# Shaping an antibody against ZapA

We start with an antibody Fv that sits against a strand, a loop and the neighbouring helices of its target, the cell division protein ZapA from Bacteroidota.

Here is the starting design: VH: QVQLQESGPGLVAPSQSLSITCTVSGFSLTNERVNWVRQPPGKGLEWLGMIGTDGSPSYNSALKSRLSISKDNSKSQVFLKMNSLHTDDTARYYCARLHFLGFDYWGQGTTLTVSS VL: DIVLTQSPASLSASVGETVTITCRASGNIDSYLAWYQQKQGKSPQLLVYYTKYLADGVPSRFSGSGSGTQYSLKINSLQPDDFGSYYCQHVLFGLTTFGGGTKLEIK

And here is the target: MEETININVSLGGIAIPLKVNVSDEANIRKIVKALDEQLIIYSRKYTGQNLQTLLSMLLIEQAITLSKLQQEHLFVEEELGGRLEQILSLFDTQV

The two are predicted to dock like this:
Amino acid sequence: MEETININVSLGGIAIPLKVNVSDEANIRKIVKALDEQLIIYSRKYTGQNLQTLLSMLLIEQAITLSKLQQEHLFVEEELGGRLEQILSLFDTQV
Amino acid sequence: QVQLQESGPGLVAPSQSLSITCTVSGFSLTNERVNWVRQPPGKGLEWLGMIGTDGSPSYNSALKSRLSISKDNSKSQVFLKMNSLHTDDTARYYCARLHFLGFDYWGQGTTLTVSS
Amino acid sequence: DIVLTQSPASLSASVGETVTITCRASGNIDSYLAWYQQKQGKSPQLLVYYTKYLADGVPSRFSGSGSGTQYSLKINSLQPDDFGSYYCQHVLFGLTTFGGGTKLEIK
């Protein structure tokens, strides 16, 4: 069983309570810090936008990146599966 | 253009209540947070509290029992109420907009003197 | 609660000099630190947010730095208009604190 803990992280100056696996805590803190730094980059690029708008832009960018990574993963799985079937078919052609 | 302006009574007797209004323009109270800060004569800045975009207030814990912050989005007004005044509440009272991680626009402040 | 300690409390310097003002936090504040300038009789003005980013219209001779519990504001080539008080601030939504201030006097 994975042990969990409650932590607080800050994003854009907002404290957010999370329940996380103990083994993930360090990585989650690192991820949140990176998001926070990206939010600052956005605030400087898109001047005059409020925090809610900038958080929404960050969310959309992260979702787009995730979608691209998921498509790349599916392509690799399909390509590998096809190559394995080609190898197996060579053994079937031995009479 | 973003502006904030405080208006208040100027002079109040001890044990009475303070009411100050912050009128804002150039932004919506549903999009940005407004904070209250005071500065006693010759002293530093002290945060009093804020009103969130959803209307939920947060307060300086040392003053929480005496403070009430609210707003009217349609009138673009934020209200500070402080009860049980004493002479050391004499200060200049500011409202300021929190935009991201800084108070980027401040009102000119209104002076409150608590004296009998 | 986070307590911010500014030093020095007052400072005298000549036009053209470089000065550094420090702000020490009682615990880690994760770079959520802002700096303000307040001239006599005026409202505070935002100089720096998130430790190091200049607010619009602030000259590049101002710079902020720091991490964790230790932060500083540096002013290169002091101008007569830099006279006044400087405050650091730990910024969180729903809770914020100010340092005690540093008065900068021009010789």

Numbering runs sequentially along each chain, with no antibody scheme. Light-chain Tyr32 bridges target Ser10 and Asp36, while light-chain Tyr50 and Tyr53 cover target Ile40. Light-chain Leu92 and Phe93 meet the target's loop at Gly13. Heavy-chain His99 touches target Gly48, and heavy-chain Phe100 rests against target Ser43 and Leu51.

All structures and binding changes here are computed, not measured. We compare each mutant with the baseline, the best design so far.

## 1. Light-chain Tyr32Phe

In predicted binding, light-chain Tyr32Phe underperforms the baseline. This CDR-L1 tyrosine hydrogen-bonds to target Asp36 and the backbone of Ser10. Phenylalanine keeps the ring, yet the antibody can no longer be placed reliably, suggesting that the hydroxyl is an anchor. We keep tyrosine.

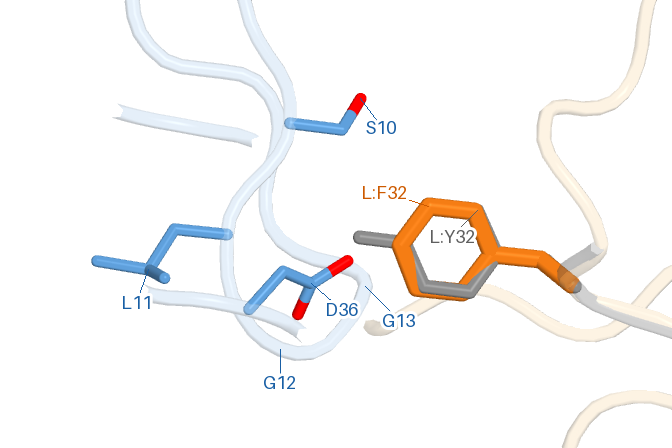
Light-chain Tyr32Phe is laid onto the earlier pose, old side chain gray and new orange, with target Ser10, Gly13 and Asp36 among the blue residues. The close-ups each come from a single predicted structure, whose polar contacts are dashed; the text follows the consensus of the predictions, so the two can differ.

## 2. Heavy-chain Leu101Tyr

According to the prediction, heavy-chain Leu101Tyr makes the antibody better at holding ZapA. The CDR-H3 leucine only grazes target Gly12, Gly13 and Ile40. Tyrosine settles against Gly12, Asp36 and Ile40 and hydrogen-bonds to Asp36, so its reach and polar tip probably both help. This becomes the baseline.

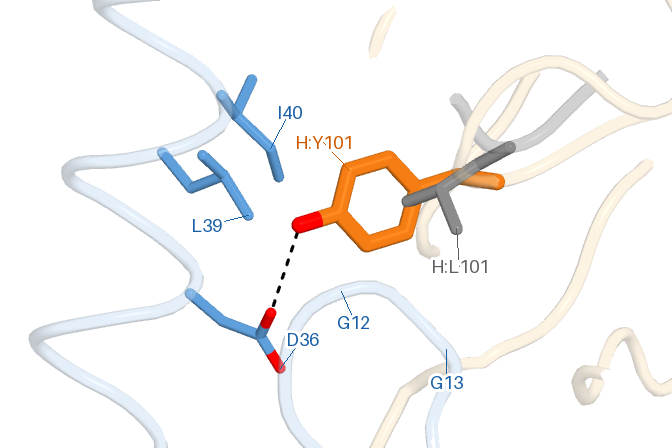
Heavy-chain Leu101Tyr appears beside target Gly12, Asp36 and Ile40.

## 3. Light-chain Lys52Gly + Leu92Met

In the modelled complex, light-chain Lys52Gly + Leu92Met binds about as favorably as the baseline. Glycine gives up a glancing contact with target Glu37, and light-chain Tyr53 loses its hydrogen bond to that residue. In CDR-L3, methionine extends the packing from target Gly13 to Ser10 and Ala15. These changes may cancel, or each may matter little. We keep neither.

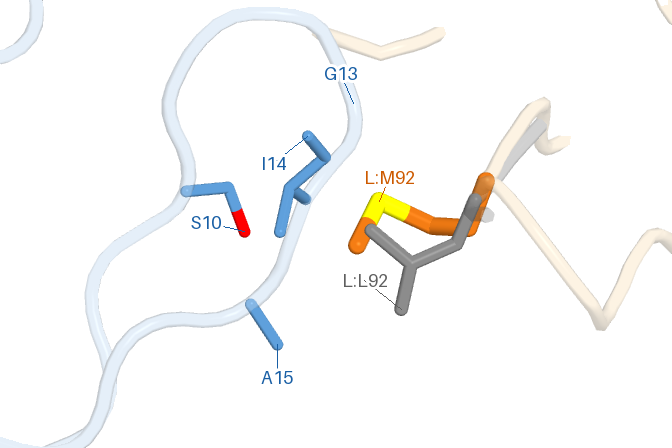
Light-chain Leu92Met is shown with target Ser10, Gly13 and Ala15.

## 4. Heavy-chain Thr30Leu

For heavy-chain Thr30Leu, computed binding is essentially unaltered. Neither side chain makes lasting contact with ZapA from this CDR-H1 position, so the added hydrophobic surface presumably has nothing to cover. Threonine stays.

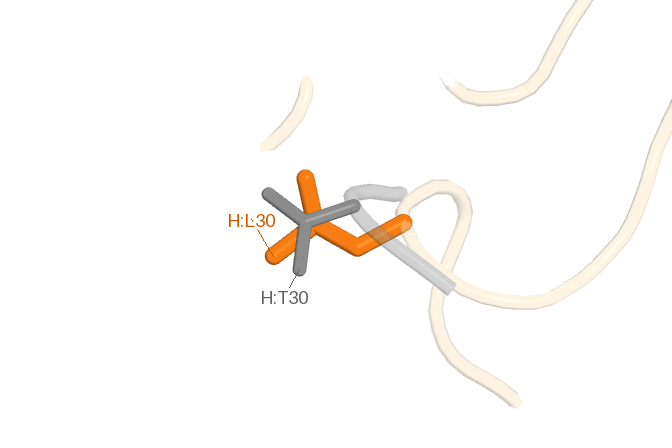
Heavy-chain Thr30Leu is shown with no target residue near enough to draw.

## 5. Heavy-chain Thr53Asp + light-chain Tyr53His

Heavy-chain Thr53Asp + light-chain Tyr53His improves predicted binding. The heavy-chain position has no stable target contact before or after. In CDR-L2, the smaller histidine keeps tyrosine's hydrogen bond to target Glu37 and its contact with Ile40, but leaves Arg44.

Elsewhere, light-chain Asp30 gains a salt bridge to target Arg29, and light-chain Tyr50 now leans on target Glu37. The interface may be settling more snugly, though we cannot credit either replacement alone. Both enter the baseline.

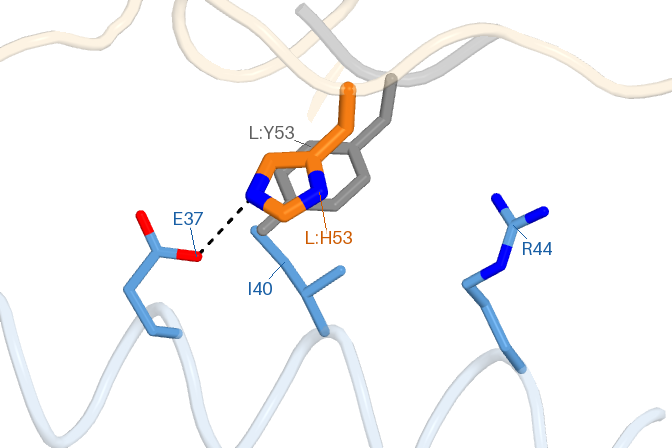
Light-chain Tyr53His appears with target Glu37, Ile40 and Arg44.

## 6. Light-chain Asp30His + Tyr50Lys

Predicted binding for light-chain Asp30His + Tyr50Lys falls far below the baseline. The aspartate pairs with target Arg29, while the tyrosine hydrogen-bonds to target Asp36 and lies across Asp36, Glu37 and Ile40. The mutant has no dependable docking arrangement. Losing a charge pair and an aromatic surface together may be too much, and we discard it.

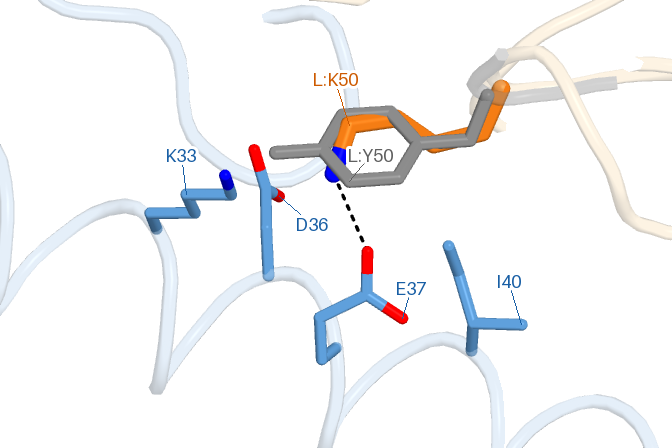
Light-chain Tyr50Lys is drawn with target Lys33, Asp36, Glu37 and Ile40.

## 7. Light-chain Tyr49Arg + His53Arg

By prediction, light-chain Tyr49Arg + His53Arg makes the antibody far worse at holding ZapA. Both original rings touch target Ile40, with the framework tyrosine hydrogen-bonding to target Arg44 and the histidine to target Glu37. No trustworthy pose emerges for the mutant. Two positive charges near Arg44 could be repelled, and may cover Ile40 poorly. The baseline stands.

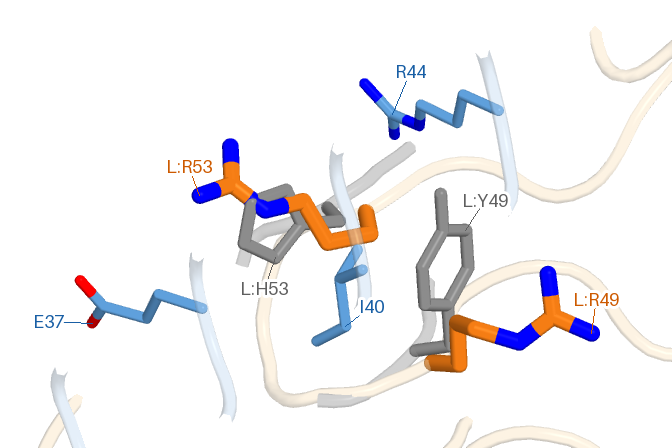
Light-chain Tyr49Arg + His53Arg is shown beside target Glu37, Ile40 and Arg44.

## 8. Light-chain Lys52Ser + His53Phe

In the modelled complex, light-chain Lys52Ser + His53Phe binds less favorably than the baseline. In that baseline, the lysine forms a salt bridge with target Glu37 and the histidine hydrogen-bonds to it. Serine makes no lasting contact, phenylalanine only rests against target Ile40 and Arg44, and light-chain Tyr50 also loses touch with Glu37. Stripping this acid of its partners is the likely cost, so neither replacement stays.

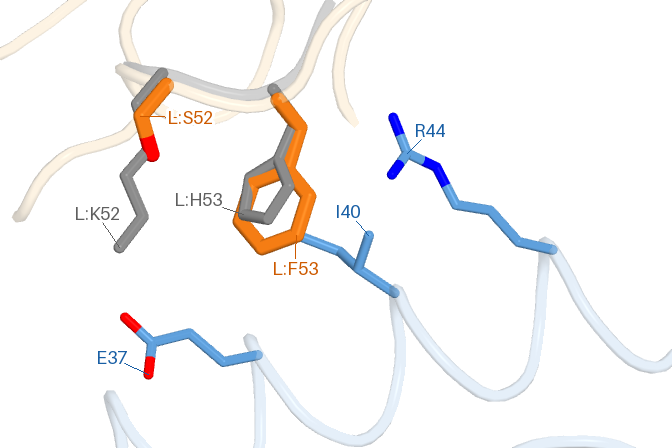
Light-chain Lys52Ser + His53Phe appears with target Glu37, Ile40 and Arg44.

## 9. Heavy-chain Asn31Thr + Tyr101Ser

For heavy-chain Asn31Thr + Tyr101Ser, computed binding is much weaker. The asparagine hydrogen-bonds to target Asn50, and the tyrosine fills the space by target Gly12, Asp36 and Ile40. The mutant's placement is too uncertain to read new contacts. Serine is probably too short to stand in for tyrosine, but either replacement could contribute. We drop both.

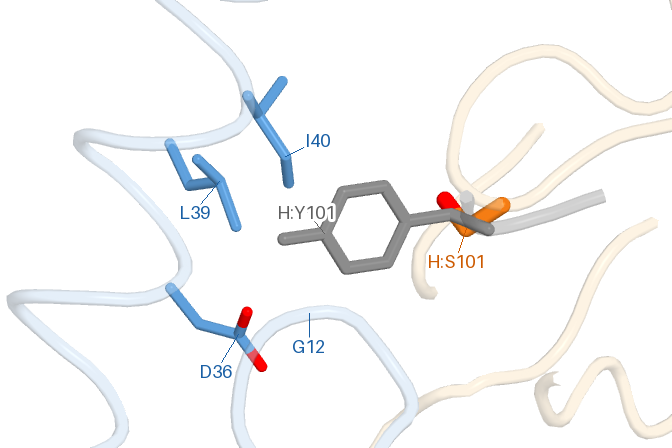
Heavy-chain Tyr101Ser is drawn with target Gly12, Asp36 and Ile40.

## 10. Light-chain Leu92Phe

Light-chain Leu92Phe greatly weakens predicted binding. Leucine lies against target Gly13, whereas phenylalanine leaves us without a convincing pose. Recall that flexible methionine is tolerated here in a double mutant. A broad, rigid ring may simply not fit so close to the target's backbone. Leucine stays.

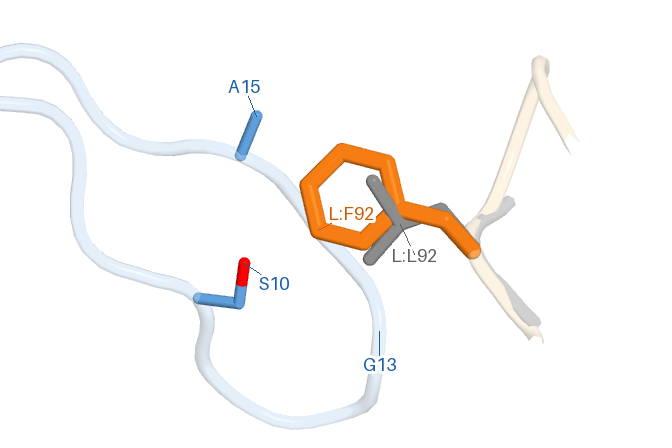
Light-chain Leu92Phe appears beside target Ser10, Gly13 and Ala15.

## 11. Heavy-chain Tyr101Val + light-chain Asp30Glu

Heavy-chain Tyr101Val + light-chain Asp30Glu underperforms the baseline in predicted binding. Valine merely brushes target Gly12 and Gly13, giving up tyrosine's hold on Asp36 and Ile40. Glutamate preserves the salt bridge to target Arg29 and adds a hydrogen bond to Ser10. Meanwhile, heavy-chain Phe100 trades target Ser43, Asn50 and Leu54 for Gly12, Leu39 and Ile40.

Given our second mutant, the missing tyrosine is a plausible cause, although this pair does not isolate it. Neither replacement goes forward.

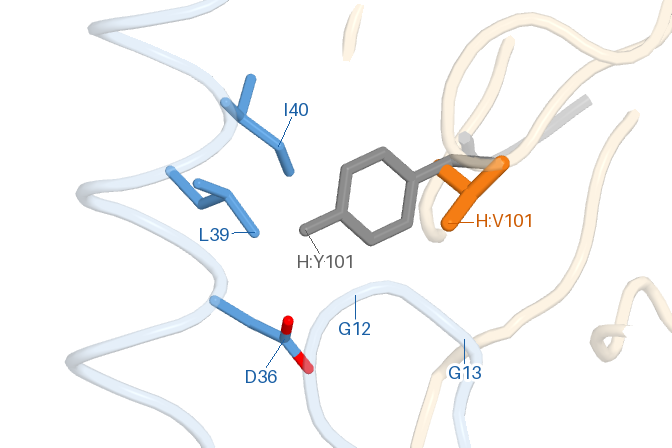
Heavy-chain Tyr101Val is shown with target Gly12, Gly13, Asp36 and Ile40.

## 12. Light-chain Tyr50Lys

On its own, light-chain Tyr50Lys is predicted to make the antibody worse at holding ZapA. Lysine exchanges tyrosine's hydrogen bond and ring packing for salt bridges to target Asp36 and Glu37, and still touches Ile40. But light-chain Lys52 loses its own bridge to Glu37, and light-chain Ser31 loses its hydrogen bond to target Lys33.

The new charge pairs apparently fail to repay those losses, so tyrosine stays. The steeper fall of our sixth mutant suggests that light-chain Asp30His adds harm there.

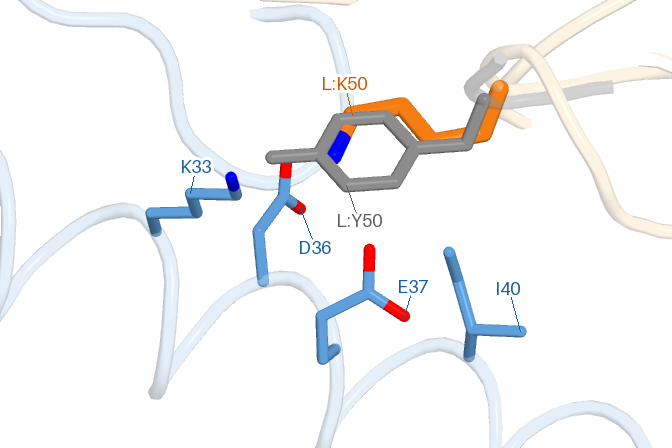
Light-chain Tyr50Lys appears with target Lys33, Asp36, Glu37 and Ile40.

## 13. Light-chain Tyr49Asn

In the modelled complex, light-chain Tyr49Asn binds about as favorably as the baseline. Asparagine still touches target Ile40 but loses the hydrogen bond to Arg44, and the antibody shifts. Heavy-chain Asn31 and Phe100 leave target Asn50. That phenylalanine picks up target Gly12 and Leu39, while heavy-chain Arg33 hydrogen-bonds to the backbone of target Gly13. The trade seems even, and we retain tyrosine.

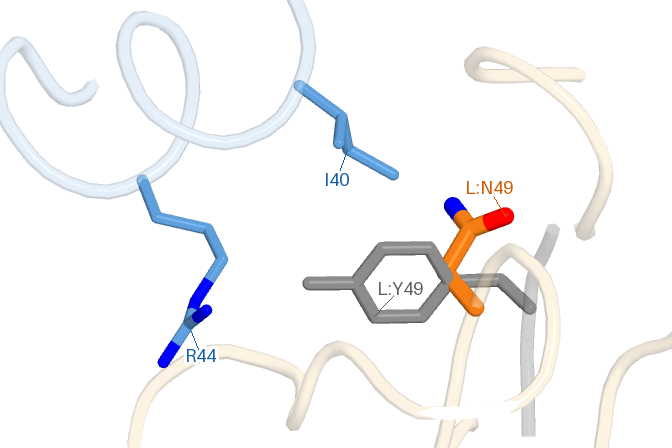
Light-chain Tyr49Asn is drawn beside target Ile40 and Arg44.

## 14. Light-chain Phe93Ile

For light-chain Phe93Ile, computed binding is tighter. Both residues make a backbone-to-backbone hydrogen bond with target Gly13, but isoleucine also nestles against that glycine. A compact, branched side chain seems to fit CDR-L3 more closely to the target's loop. This becomes the baseline.

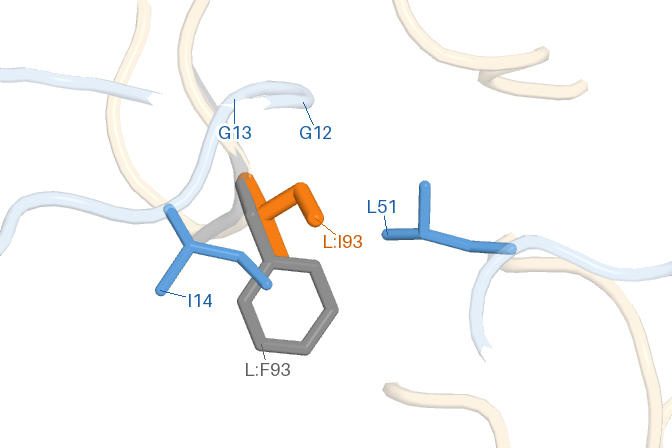
Light-chain Phe93Ile appears with target Gly12, Gly13, Ile14 and Leu51.

## 15. Light-chain Ser31Asp

Light-chain Ser31Asp has no clear effect on predicted binding. Serine hydrogen-bonds to target Lys33, while aspartate lies against it and forms a salt bridge. The cost of taking water away from the charges may offset their attraction. Serine stays.

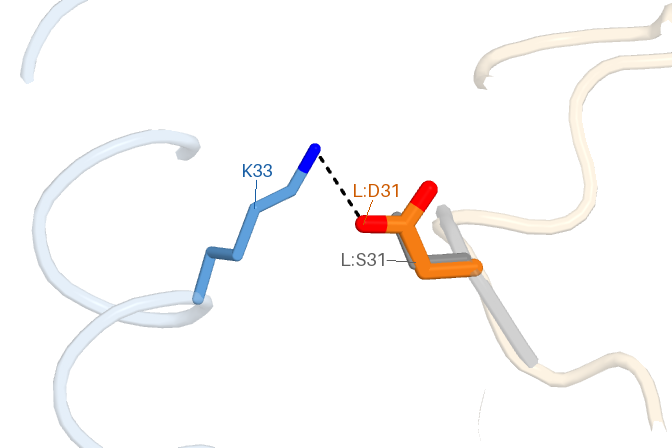
Light-chain Ser31Asp is shown beside target Lys33.

## 16. Light-chain Tyr49Phe

Predicted binding for light-chain Tyr49Phe parallels the baseline. Phenylalanine keeps the contact with target Ile40 and rests against Arg44 instead of hydrogen-bonding to it. As with asparagine here, the tyrosine hydroxyl appears dispensable. The baseline is unchanged.

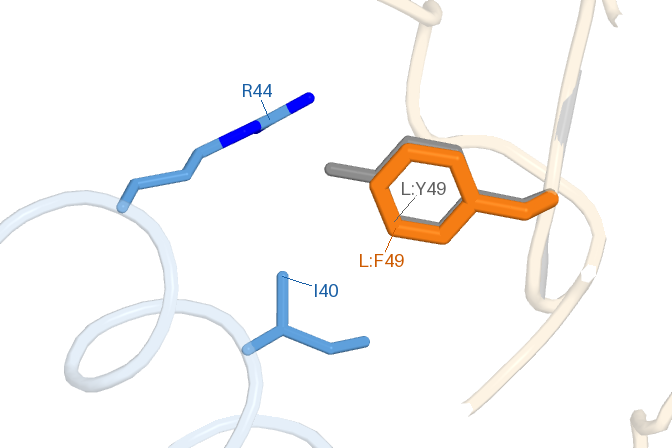
Light-chain Tyr49Phe is drawn with target Ile40 and Arg44.

## What ZapA asks of a binder

Our best design carries heavy-chain Thr53Asp + Leu101Tyr and light-chain Tyr53His + Phe93Ile. Its predicted binding is far better than the starting design's, with moderate confidence in the modelled interface.

Here is its sequence: VH: QVQLQESGPGLVAPSQSLSITCTVSGFSLTNERVNWVRQPPGKGLEWLGMIGDDGSPSYNSALKSRLSISKDNSKSQVFLKMNSLHTDDTARYYCARLHFYGFDYWGQGTTLTVSS VL: DIVLTQSPASLSASVGETVTITCRASGNIDSYLAWYQQKQGKSPQLLVYYTKHLADGVPSRFSGSGSGTQYSLKINSLQPDDFGSYYCQHVLIGLTTFGGGTKLEIK

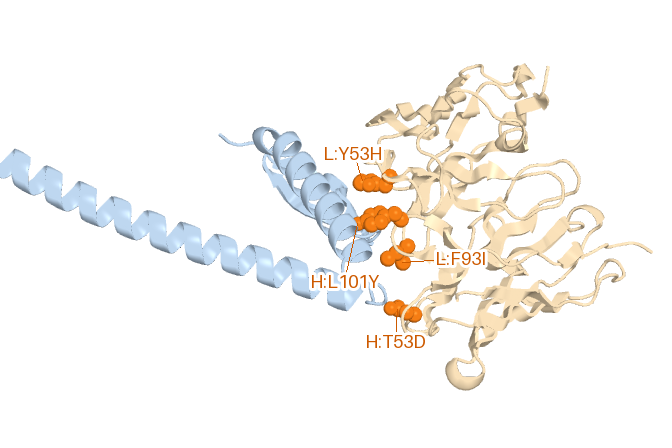
The whole complex shows ZapA in pale blue and the antibody in pale orange, with side chains that differ from the start as orange spheres.

So what do the predictions favor? At the centre, they favor tyrosines at light-chain 32 and heavy-chain 101, each reaching between the target's glycine loop and Asp36. Against target Gly13, they prefer aliphatic side chains to phenylalanine, with leucine at light-chain 92 and isoleucine at 93.

Along the helix, they favor light-chain Tyr50 over target Asp36 and Ile40, light-chain Lys52 and His53 as partners for target Glu37, and an acid at light-chain 30 facing target Arg29. The evidence for those last three comes from paired replacements. Heavy-chain Asn31 and Phe100 complete the modelled interface around target Asn50, while light-chain 31 and 49 and heavy-chain 30 allow some latitude.

The predictions argue against removing the light-chain Tyr32 hydroxyl, shrinking heavy-chain 101, putting phenylalanine at light-chain 92 or crowding arginines near target Arg44. They also caution us against chasing salt bridges, because a new charge pair may add nothing, or cost better contacts than it brings.